Designing a minibinder against a biotin carboxyl carrier protein

A site made mostly of loops poses an awkward chemical problem: a binder has to cover exposed prolines and aromatic rings while accommodating the backbone groups and charges between them. The site here lay on the biotin carboxyl carrier protein of acetyl-CoA carboxylase from an Elusimicrobiota bacterium, and the binder was a helical protein of 86 residues. All structures and outcomes below are computed predictions, plausible but untested by experiment.

Target sequence: MISLEELKKYIDFLSTTDIEELEIVSPDGEKILLKRRELLNIPAPTQETLNVKKETIEAKIEQQTEEKKEFIITSPMVGKFLLSVSQDHPPFIFVGMKVKQGQKVAIIETMRMFRDVVSQKNGVVKKILVEDGQFVEYKQPLIVLELEEEEKEKV

Starting binder: SEEEEEEESEEEQRRLAEYAEEGGEDFQRAYEIMFAFFDGELSPEYLSEFSPEELRRAIEIMVKYWARYGRRILRLYRILTRYLQQ

Computed backbone of the complex, before any changes:
Amino acid sequence: MISLEELKKYIDFLSTTDIEELEIVSPDGEKILLKRRELLNIPAPTQETLNVKKETIEAKIEQQTEEKKEFIITSPMVGKFLLSVSQDHPPFIFVGMKVKQGQKVAIIETMRMFRDVVSQKNGVVKKILVEDGQFVEYKQPLIVLELEEEEKEKV
Amino acid sequence: SEEEEEEESEEEQRRLAEYAEEGGEDFQRAYEIMFAFFDGELSPEYLSEFSPEELRRAIEIMVKYWARYGRRILRLYRILTRYLQQ
């Protein structure tokens, strides 16, 4: 396992150059491969791989009969639904992510005005009902949260 | 085109969900740190909310899953490692 000091050395080296790929081989023979844009060119999980995972998930969901509270986050205005500030910024949320009350989960853009969409509840993103860049209407459902049970108050 | 951008966003969403399932809560913590960095809100005060162990784990996750963000992730790596060595 590479120590943080060794990794810092290699990362600092990488940051001073335009190297697209760096392979680090530890004395134990383990390899760590750093690629800038190769991730965009990894054979994307094929539809077959995604379908297999979906089938497994569907079987587990079919066996879930527990009562779970859901909350639907709706759009505060008409406009373009955006999952990120820009295309080179990580998205605000993804399915399976825990969100907290008040956390920004999207923005709505209209006429160069941006409006934050915030979660009103603590929960886990169960589904995103609209696509990034899709136009949405006032109060249109955007995101389904599965609410978590209240954490126990401290003594 | 916008259709190509929408397909890339959908693929990114699916990959993030897959990586989060594999990485669990550690992945989500690393994601929060990465997001704060991209948002320009990474500060020593923010980082003090995390233990050194949590920060080291986040660095491992960033290297493993998000090298595709290139120089920004490398810059974040430098910030975190420098913070841990103070």
């Amino acid at each position: 396992m590479i120590s943080l000091e060794e990794l810092k050395k290699y990362i600092d080296f990488l940051s001073t150059t335009d190297i697209e790929e760096l392979e680090i081989v530890s004395p134990d023979g383990e390899k760590i491969l750093l690629k800038r844009r190769e991730l965009l060119n990894i054979p994307a999980p094929t539809q077959e791989t995604l379908n297999v995972k979906k089938e497994t998930i569907e079987a587990k969901i079919e066996q879930q009969t527990e009562e779970k509270k859901e909350f639907i986050i709706t759009s505060p205005m008409v406009g373009k639904f955006l999952l990120s500030v820009s295309q080179d910024h990580p998205p605000f949320i993804f399915v399976g992510m825990k969100v907290k009350q008040g956390q920004k989960v999207a923005i709505i853009e209209t006429m160069r005005m941006f409006r934050d969409v915030v979660s009103q509840k603590n929960g886990v993103v169960k589904k995103i009902l609209v696509e990034d860049g899709q136009f949405v209407e006032y109060k249109q459902p955007l995101i389904v949260l599965e609410l978590e049970e209240e954490e126990k108050e401290k003594v | 085109s916008e259709e190509e951008e929408e397909e890339e966003s959908e693929e990114e969403q699916r990959r993030l969900a897959e990586y989060a399932e594999e990485g669990g809560e550690d992945f989500q913590r690393a994601y929060e740190i990465m997001f704060a960095f991209f948002d320009g809100e990474l500060s020593p005060e923010y980082l003090s909310e995390f233990s050194p162990e949590e920060l080291r784990r986040a660095i491992e996750i960033m290297v493993k899953y998000w090298a595709r963000y290139g120089r920004r992730i490398l810059r974040l790596y430098r910030i975190l490692t420098r913070y841990l060595q103070q």

Each candidate was made by editing the current lead, initially the starting binder, so every edited residue belongs to the binder.

1. This candidate had glutamate in place of Arg15, lysine in place of Glu22, and tyrosine in place of both Phe27 and Arg78. Only Phe27, in helix 2, had a steady contact, against target Phe94. Predicted affinity worsened greatly, and the binder could not be placed reliably. A hydroxyl may have been unwelcome beside Phe94, but the other edits, including two charge reversals, could also have been responsible.

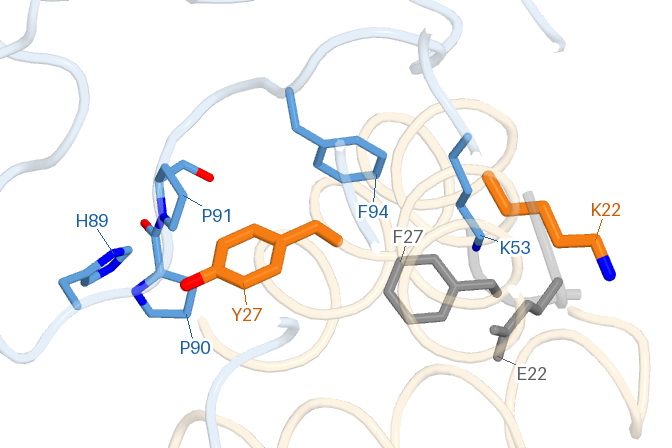
Tyrosine in place of Phe27 and lysine in place of Glu22, overlaid on the earlier pose, with old side chains gray, new ones orange and target residues, including Pro91 and Phe94, blue. Dashes in these pictures mark polar contacts in a single prediction; the text follows the consensus of the predictions, so the two can differ.

2. Phenylalanine went in place of Tyr31, serine in place of Asp39 and tyrosine in place of Arg71. Tyr31, in helix 2, had rested on target Pro90, Pro91, Phe94 and Met97 and hydrogen-bonded to the Pro91 backbone. Asp39 had grazed target His89, and Arg71 had no steady partner. The consequence was much weaker predicted binding, with no dependable pose. Losing the tyrosine hydroxyl was a likely cause, though it was not tested alone.

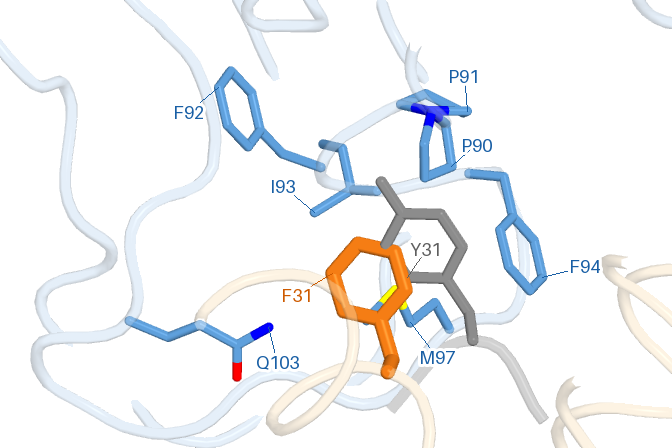
Phenylalanine in place of Tyr31, with target Pro90, Pro91, Phe94 and Met97.

3. The single edit was leucine in place of Met62, a helix 4 residue with no lasting target contact. The modelled interface was plausibly more stable, and this became the current lead. Leucine also stayed off the target, but the pose shifted and binder Asp39 gained a hydrogen bond to target His89. The benefit was presumably indirect, through repacking within the binder.

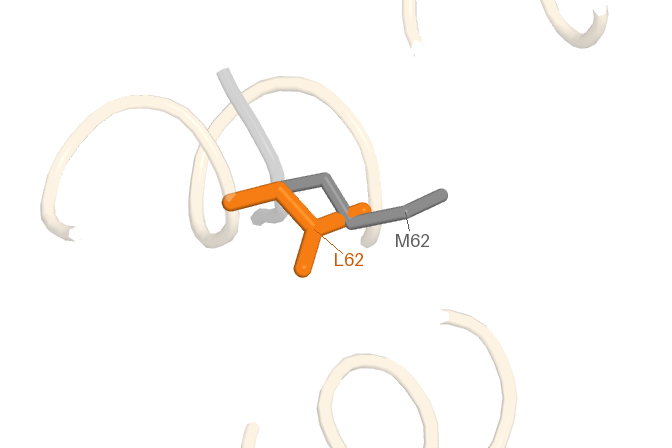
Leucine in place of Met62, with no target residue near enough to draw.

4. Proline went in place of Glu6, methionine in place of Ala20 and leucine in place of Phe35. In helix 1, Glu6 had sat near target Glu131 and Ala20 against Phe94; in helix 2, Phe35 had covered target His89 through Phe92. Predicted affinity improved, and all three edits were carried forward. In a shifted pose, Pro6 made no steady contact, Met20 lay on target Phe94, and Leu35 kept target Pro90 and Phe92. Less charge repulsion, fuller cover of Phe94 and an easier fit against the loop could each have contributed.

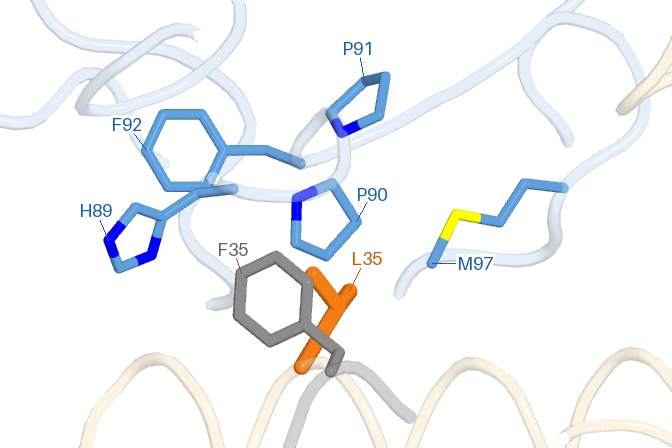
Leucine in place of Phe35, with target His89, Pro90, Pro91 and Phe92.

5. This candidate had serine in place of Glu3, leucine in place of Met34 and methionine in place of Trp66. Only Met34, in helix 2, had engaged the target, at Pro90. The edits strengthened predicted binding and passed into the current lead. Leu34 met the same proline and the other two still had no steady partner, so the contacts did not explain the gain.

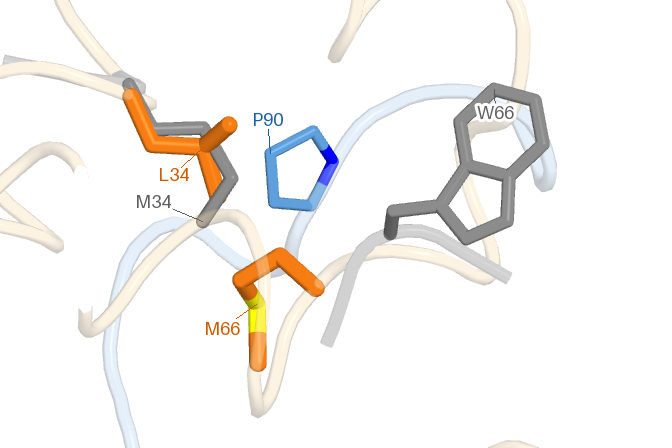
Leucine in place of Met34 and methionine in place of Trp66, with target Pro90.

6. Aspartate went in place of Glu12, leucine in place of Met20, and asparagine in place of both Gln13 and Phe27. Glu12 had touched target Pro91, and the other three target Phe94. Gln13 had also reached target Leu83 and hydrogen-bonded to the Ile93 backbone. The interface was predicted to be far less stable, and no clear pose emerged. Shorter side chains may have fallen short of their partners and uncovered Phe94.

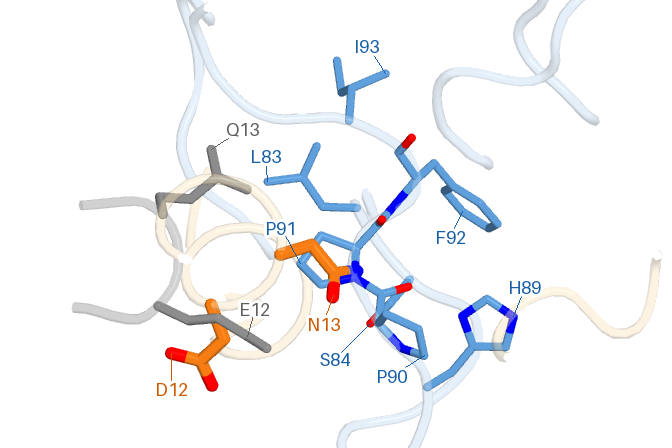
Asparagine in place of Gln13 and aspartate in place of Glu12, overlaid on the earlier pose by target Leu83, Pro91 and Ile93.

7. The edits were valine in place of Leu16, histidine in place of Gln28 and phenylalanine in place of Tyr69. Leu16 had bridged target Pro91 and Phe94, Gln28 had lain against target Lys98 and hydrogen-bonded to its backbone, and Tyr69 had met target Pro90. Predicted affinity fell sharply, leaving the placement uncertain. Modest as they looked, these edits altered reach or hydrogen bonding at three contact positions, and any could have mattered.

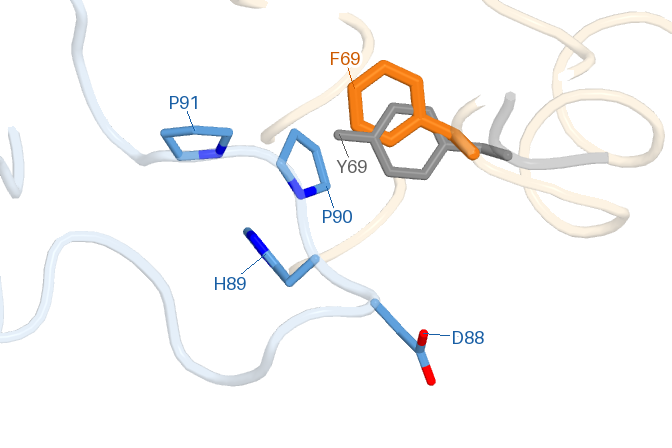
Phenylalanine in place of Tyr69, overlaid on the earlier pose by target Asp88, His89 and Pro90.

8. Leucine went in place of Gln13, tyrosine in place of Met20 and glutamate in place of Asp39. Gln13 and Met20 had both touched target Phe94, while hydrogen bonds joined Gln13 to the target's Ile93 backbone and Asp39 to its His89. The consequence was greatly weakened binding in the model, without a trustworthy pose. Leucine's side chain cannot hydrogen-bond, which offered one explanation; crowding by tyrosine was another.

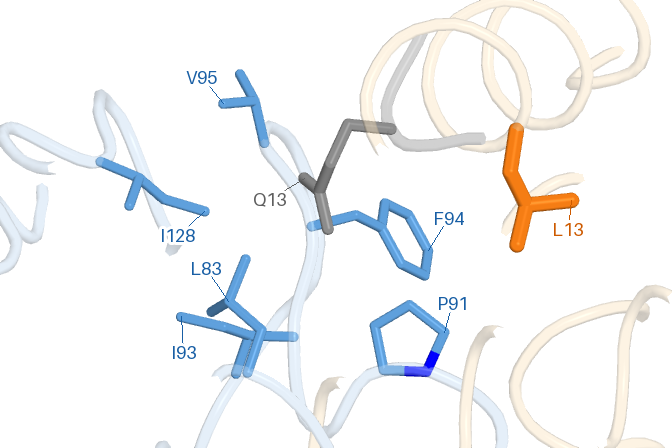
Leucine in place of Gln13, overlaid on the earlier pose by target Leu83, Ile93 and Phe94.

9. This candidate had isoleucine in place of both Ala17 and Tyr69, asparagine in place of Gln28 and tryptophan in place of Phe38. Ala17 had brushed target Phe94 and Val95, and Gln28 had held target Lys98. Phe38 and Tyr69 had shared target Pro90, with Phe38 also on His89. The modelled interface was far less stable and its geometry unresolved. Added bulk at binder positions 17 and 38 may have clashed, or asparagine may have been too short for the backbone hydrogen bond.

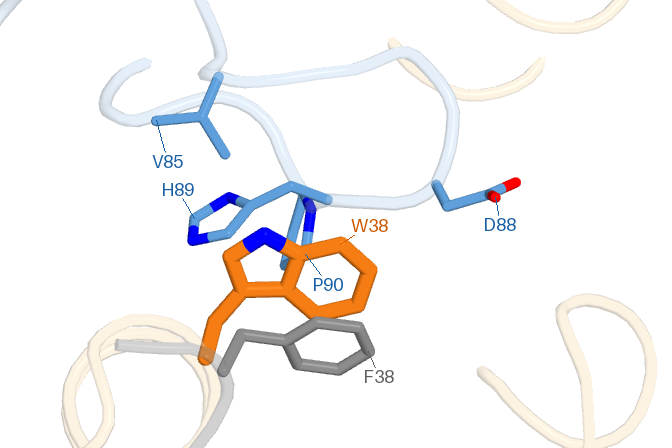
Tryptophan in place of Phe38, overlaid on the earlier pose by target His89 and Pro90.

10. Alanine went in place of both Glu10 and Met20, and serine in place of Glu53. Glu10 had been near target Glu131, Met20 had covered target Phe94, and Glu53 had no steady contact. Predicted affinity worsened. Ala10 removed the like-charge pairing and Ala20 still touched Phe94, while binder Gln28 traded its packing against target Lys98 for a hydrogen bond to the Gly96 backbone. Lost nonpolar surface at position 20 may have outweighed any electrostatic relief.

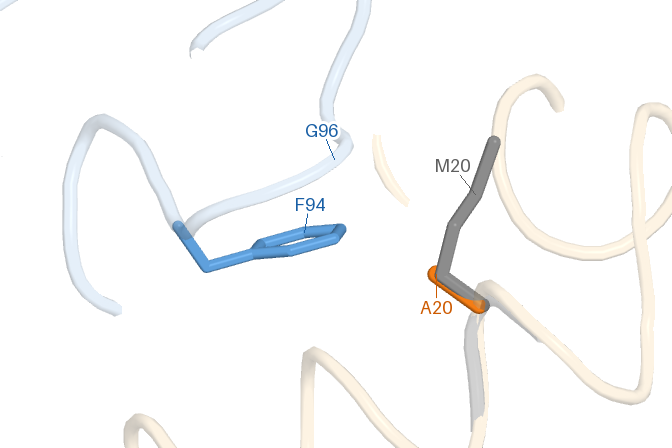
Alanine in place of Met20, with target Phe94 and Gly96.

11. The sole edit was arginine in place of Met20, the helix 1 residue lying on target Phe94. It weakened predicted binding severely. Arginine still lay against the ring, and binder Gln13 gained a hydrogen bond to the target's Val95 backbone, but the new positive charge sat close to target Lys98. Repulsion probably contributed, along with the cost of holding a charge against a nonpolar patch.

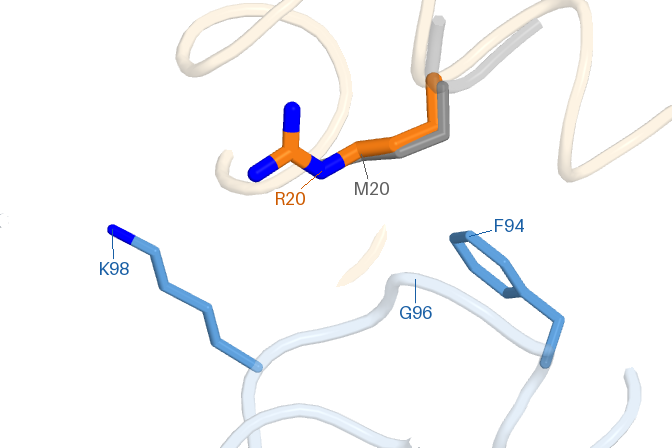
Arginine in place of Met20, with target Phe94, Gly96 and Lys98.

12. Alanine went in place of Glu12, glutamine in place of Met20, histidine in place of Phe38 and leucine in place of Tyr69. Their target partners had been Pro91 for Glu12, Phe94 for Met20, His89 and Pro90 for Phe38, and Pro90 for Tyr69. The interface was expected to be much less stable, and no convincing pose was found. Smaller or more polar side chains probably eroded packing at several points together.

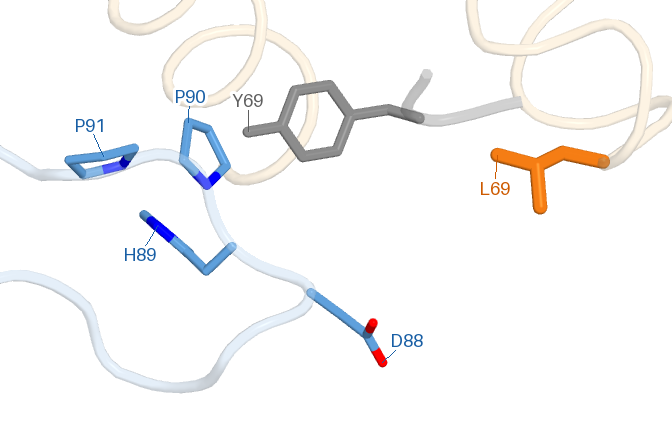
Leucine in place of Tyr69, overlaid on the earlier pose by target Asp88, His89 and Pro90.

13. The edits were asparagine in place of Leu16, proline in place of Phe27 and glycine in place of Tyr31. All three had gathered around target Phe94, with Leu16 and Tyr31 also engaging the target's proline pair. Computed affinity dropped steeply, and the binder had no settled position. Much nonpolar surface was gone, and proline and glycine may also have disrupted helix 2.

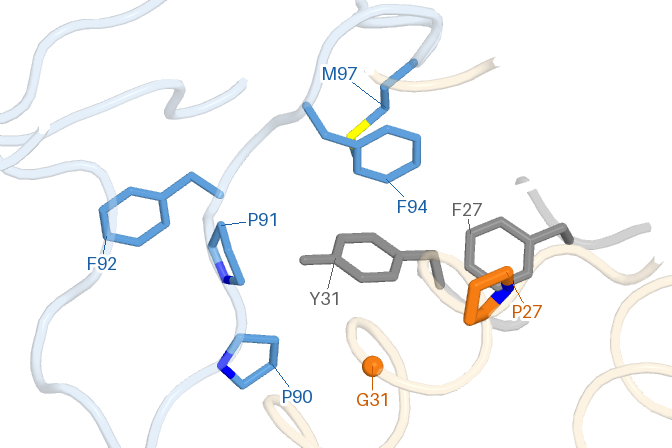
Glycine in place of Tyr31 and proline in place of Phe27, overlaid on the earlier pose by target Pro91, Phe94 and Met97.

14. Leucine went in place of Glu4 in the N-terminal loop, while helix 2 took isoleucine in place of Arg29, aspartate in place of Glu32 and arginine in place of Ala36. None had made steady target contact. The consequence was stronger predicted binding, and this became the current lead. Leu4 settled against target Gln87 and Asp32 grazed target Met97, while Ile29 and Arg36 stayed clear. Leucine plausibly extended the interface, although its share could not be separated.

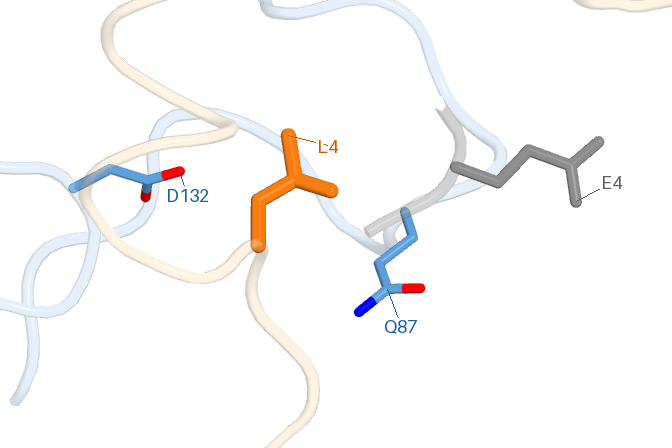
Leucine in place of Glu4, with the old binder overlaid on the new pose by target Gln87 and Asp132.

15. This candidate had lysine in place of Glu2, leucine in place of Glu12 and glutamine in place of Arg68. Glu2 had skimmed target Val85 and Ser86, Glu12 had rested on target Pro91, and Arg68 had just reached target Gln87. The modelled interface was about as stable as before, and the edits were not kept. Lys2 formed a main-chain hydrogen bond with the Gln87 backbone, Leu12 kept Pro91, and Gln68 lost contact. Position 12 seemed to serve through its carbon chain more than its charge.

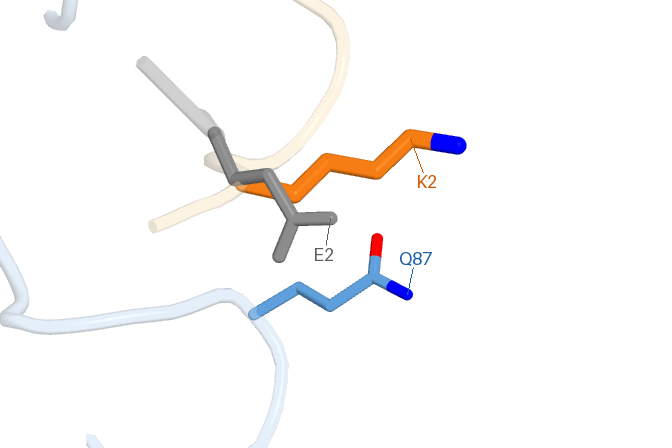
Lysine in place of Glu2, with the old binder overlaid on the new pose by target Gln87.

16. Alanine went in place of Phe38, aspartate in place of Arg68 and leucine in place of Arg72. Phe38 had covered target His89 and Pro90, Arg68 had brushed target Gln87, and Arg72, in helix 5, had hydrogen-bonded to the target's Asp88 backbone. Predicted affinity declined. Ala38 and Leu72 both touched Pro90, but those other contacts disappeared. Binder Ser9 also lost its hydrogen bond to target Asp132, and Gln13 its contact with target Leu83. Packing on the proline apparently could not make up for these losses.

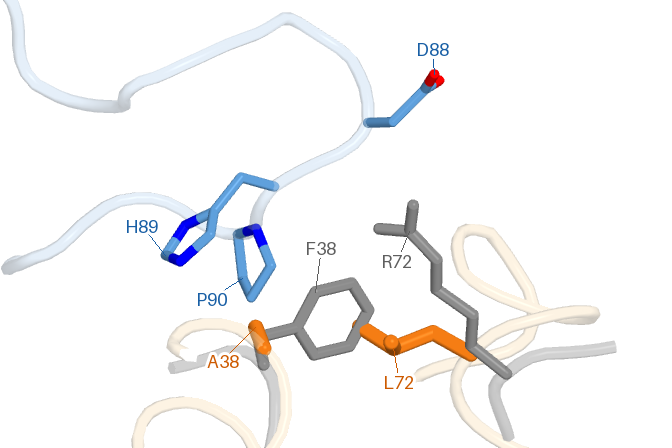
Alanine in place of Phe38 and leucine in place of Arg72, with target Asp88, His89 and Pro90.

17. The one edit was tryptophan in place of Leu35, which had sat in helix 2 against target Pro90 and Phe92. The consequence was far weaker predicted binding. Tryptophan kept both partners, added target Pro91 and hydrogen-bonded to its backbone, so the contacts alone did not explain the loss. Since phenylalanine and leucine had both been accommodated here, the larger indole may have strained the fit.

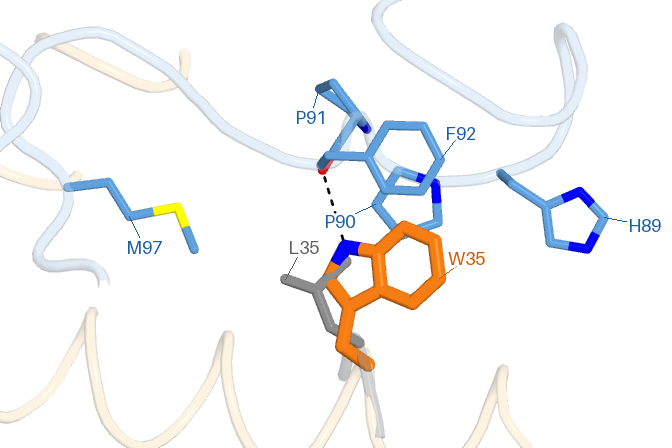
Tryptophan in place of Leu35, with target Pro90, Pro91 and Phe92.

18. Alanine went in place of Ser1, glutamine in place of Glu10, phenylalanine in place of Leu16 and leucine in place of Tyr69. Ser1 had hydrogen-bonded to target Glu109, and Glu10 had been near target Glu131. Leu16 had spanned target Pro91 and Phe94, and Tyr69 target Asp88 through Pro90. The interface was predicted to be far less stable. Ala1 lost its partner, Gln10 grazed Glu131, Phe16 kept both contacts, and Leu69 only brushed Asp88 and Pro90. Thinner cover of that loop, the missing hydrogen bond or crowding at position 16 could each have been responsible.

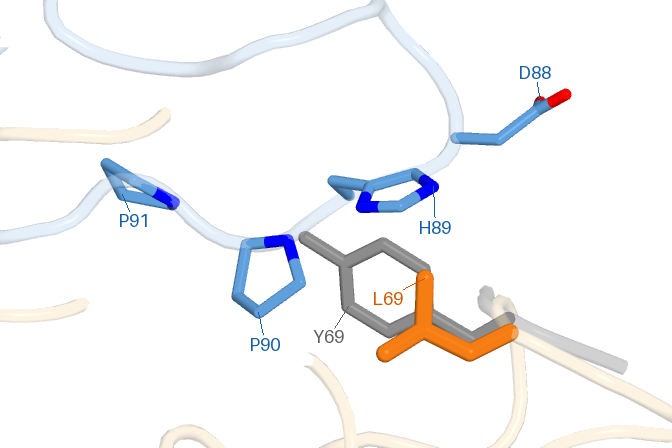
Leucine in place of Tyr69, with target Asp88, His89, Pro90 and Pro91.

The best design was candidate 14, which also carried the edits of candidates 3, 4 and 5. It had a confidently modelled interface and was predicted to bind far better than the starting binder.

Final binder: SESLEPEESEEEQRRLAEYMEEGGEDFQIAYDILLRFFDGELSPEYLSEFSPEELRRAIEILVKYMARYGRRILRLYRILTRYLQQ

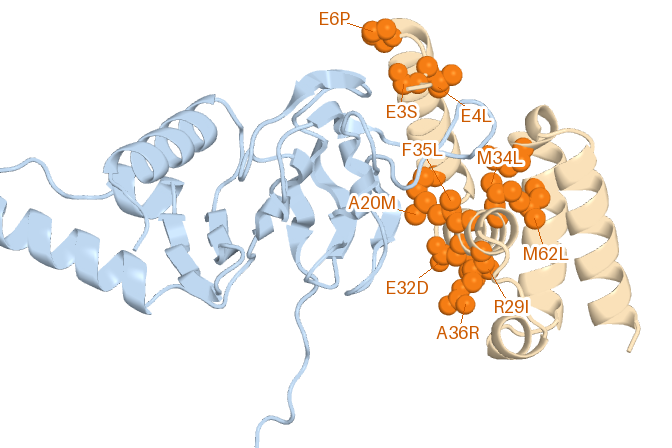
The whole final complex, with the target pale blue, the binder pale orange and side chains that differ from the start as orange spheres.

The predictions favored close nonpolar packing around target Pro90, Pro91 and Phe94. Binder Leu16, Met20, Phe27 and Tyr31 surrounded Phe94, with a long, uncharged, nonpolar chain apparently best at position 20. Target Pro90 was covered by leucines at binder positions 34 and 35 and aromatic rings at 31, 38 and 69.

They also favored polar side chains long enough to reach the target's backbone: binder Gln13 to Ile93, Gln28 to Lys98, Tyr31 to Pro91 and Arg72 to Asp88. At the rim, binder Leu4 lay on target Gln87, Ser1 and Ser9 hydrogen-bonded to target Glu109 and Asp132, and Glu25 formed a salt bridge with target Lys98. Away from the interface, leucine at binder position 62 helped on its own.

The clearest things to avoid, each tested singly, were arginine at binder position 20 and tryptophan at 35. Shortening the backbone-binding side chains or stripping away the aromatic rings also looked unfavorable, although that evidence came from edits made in groups.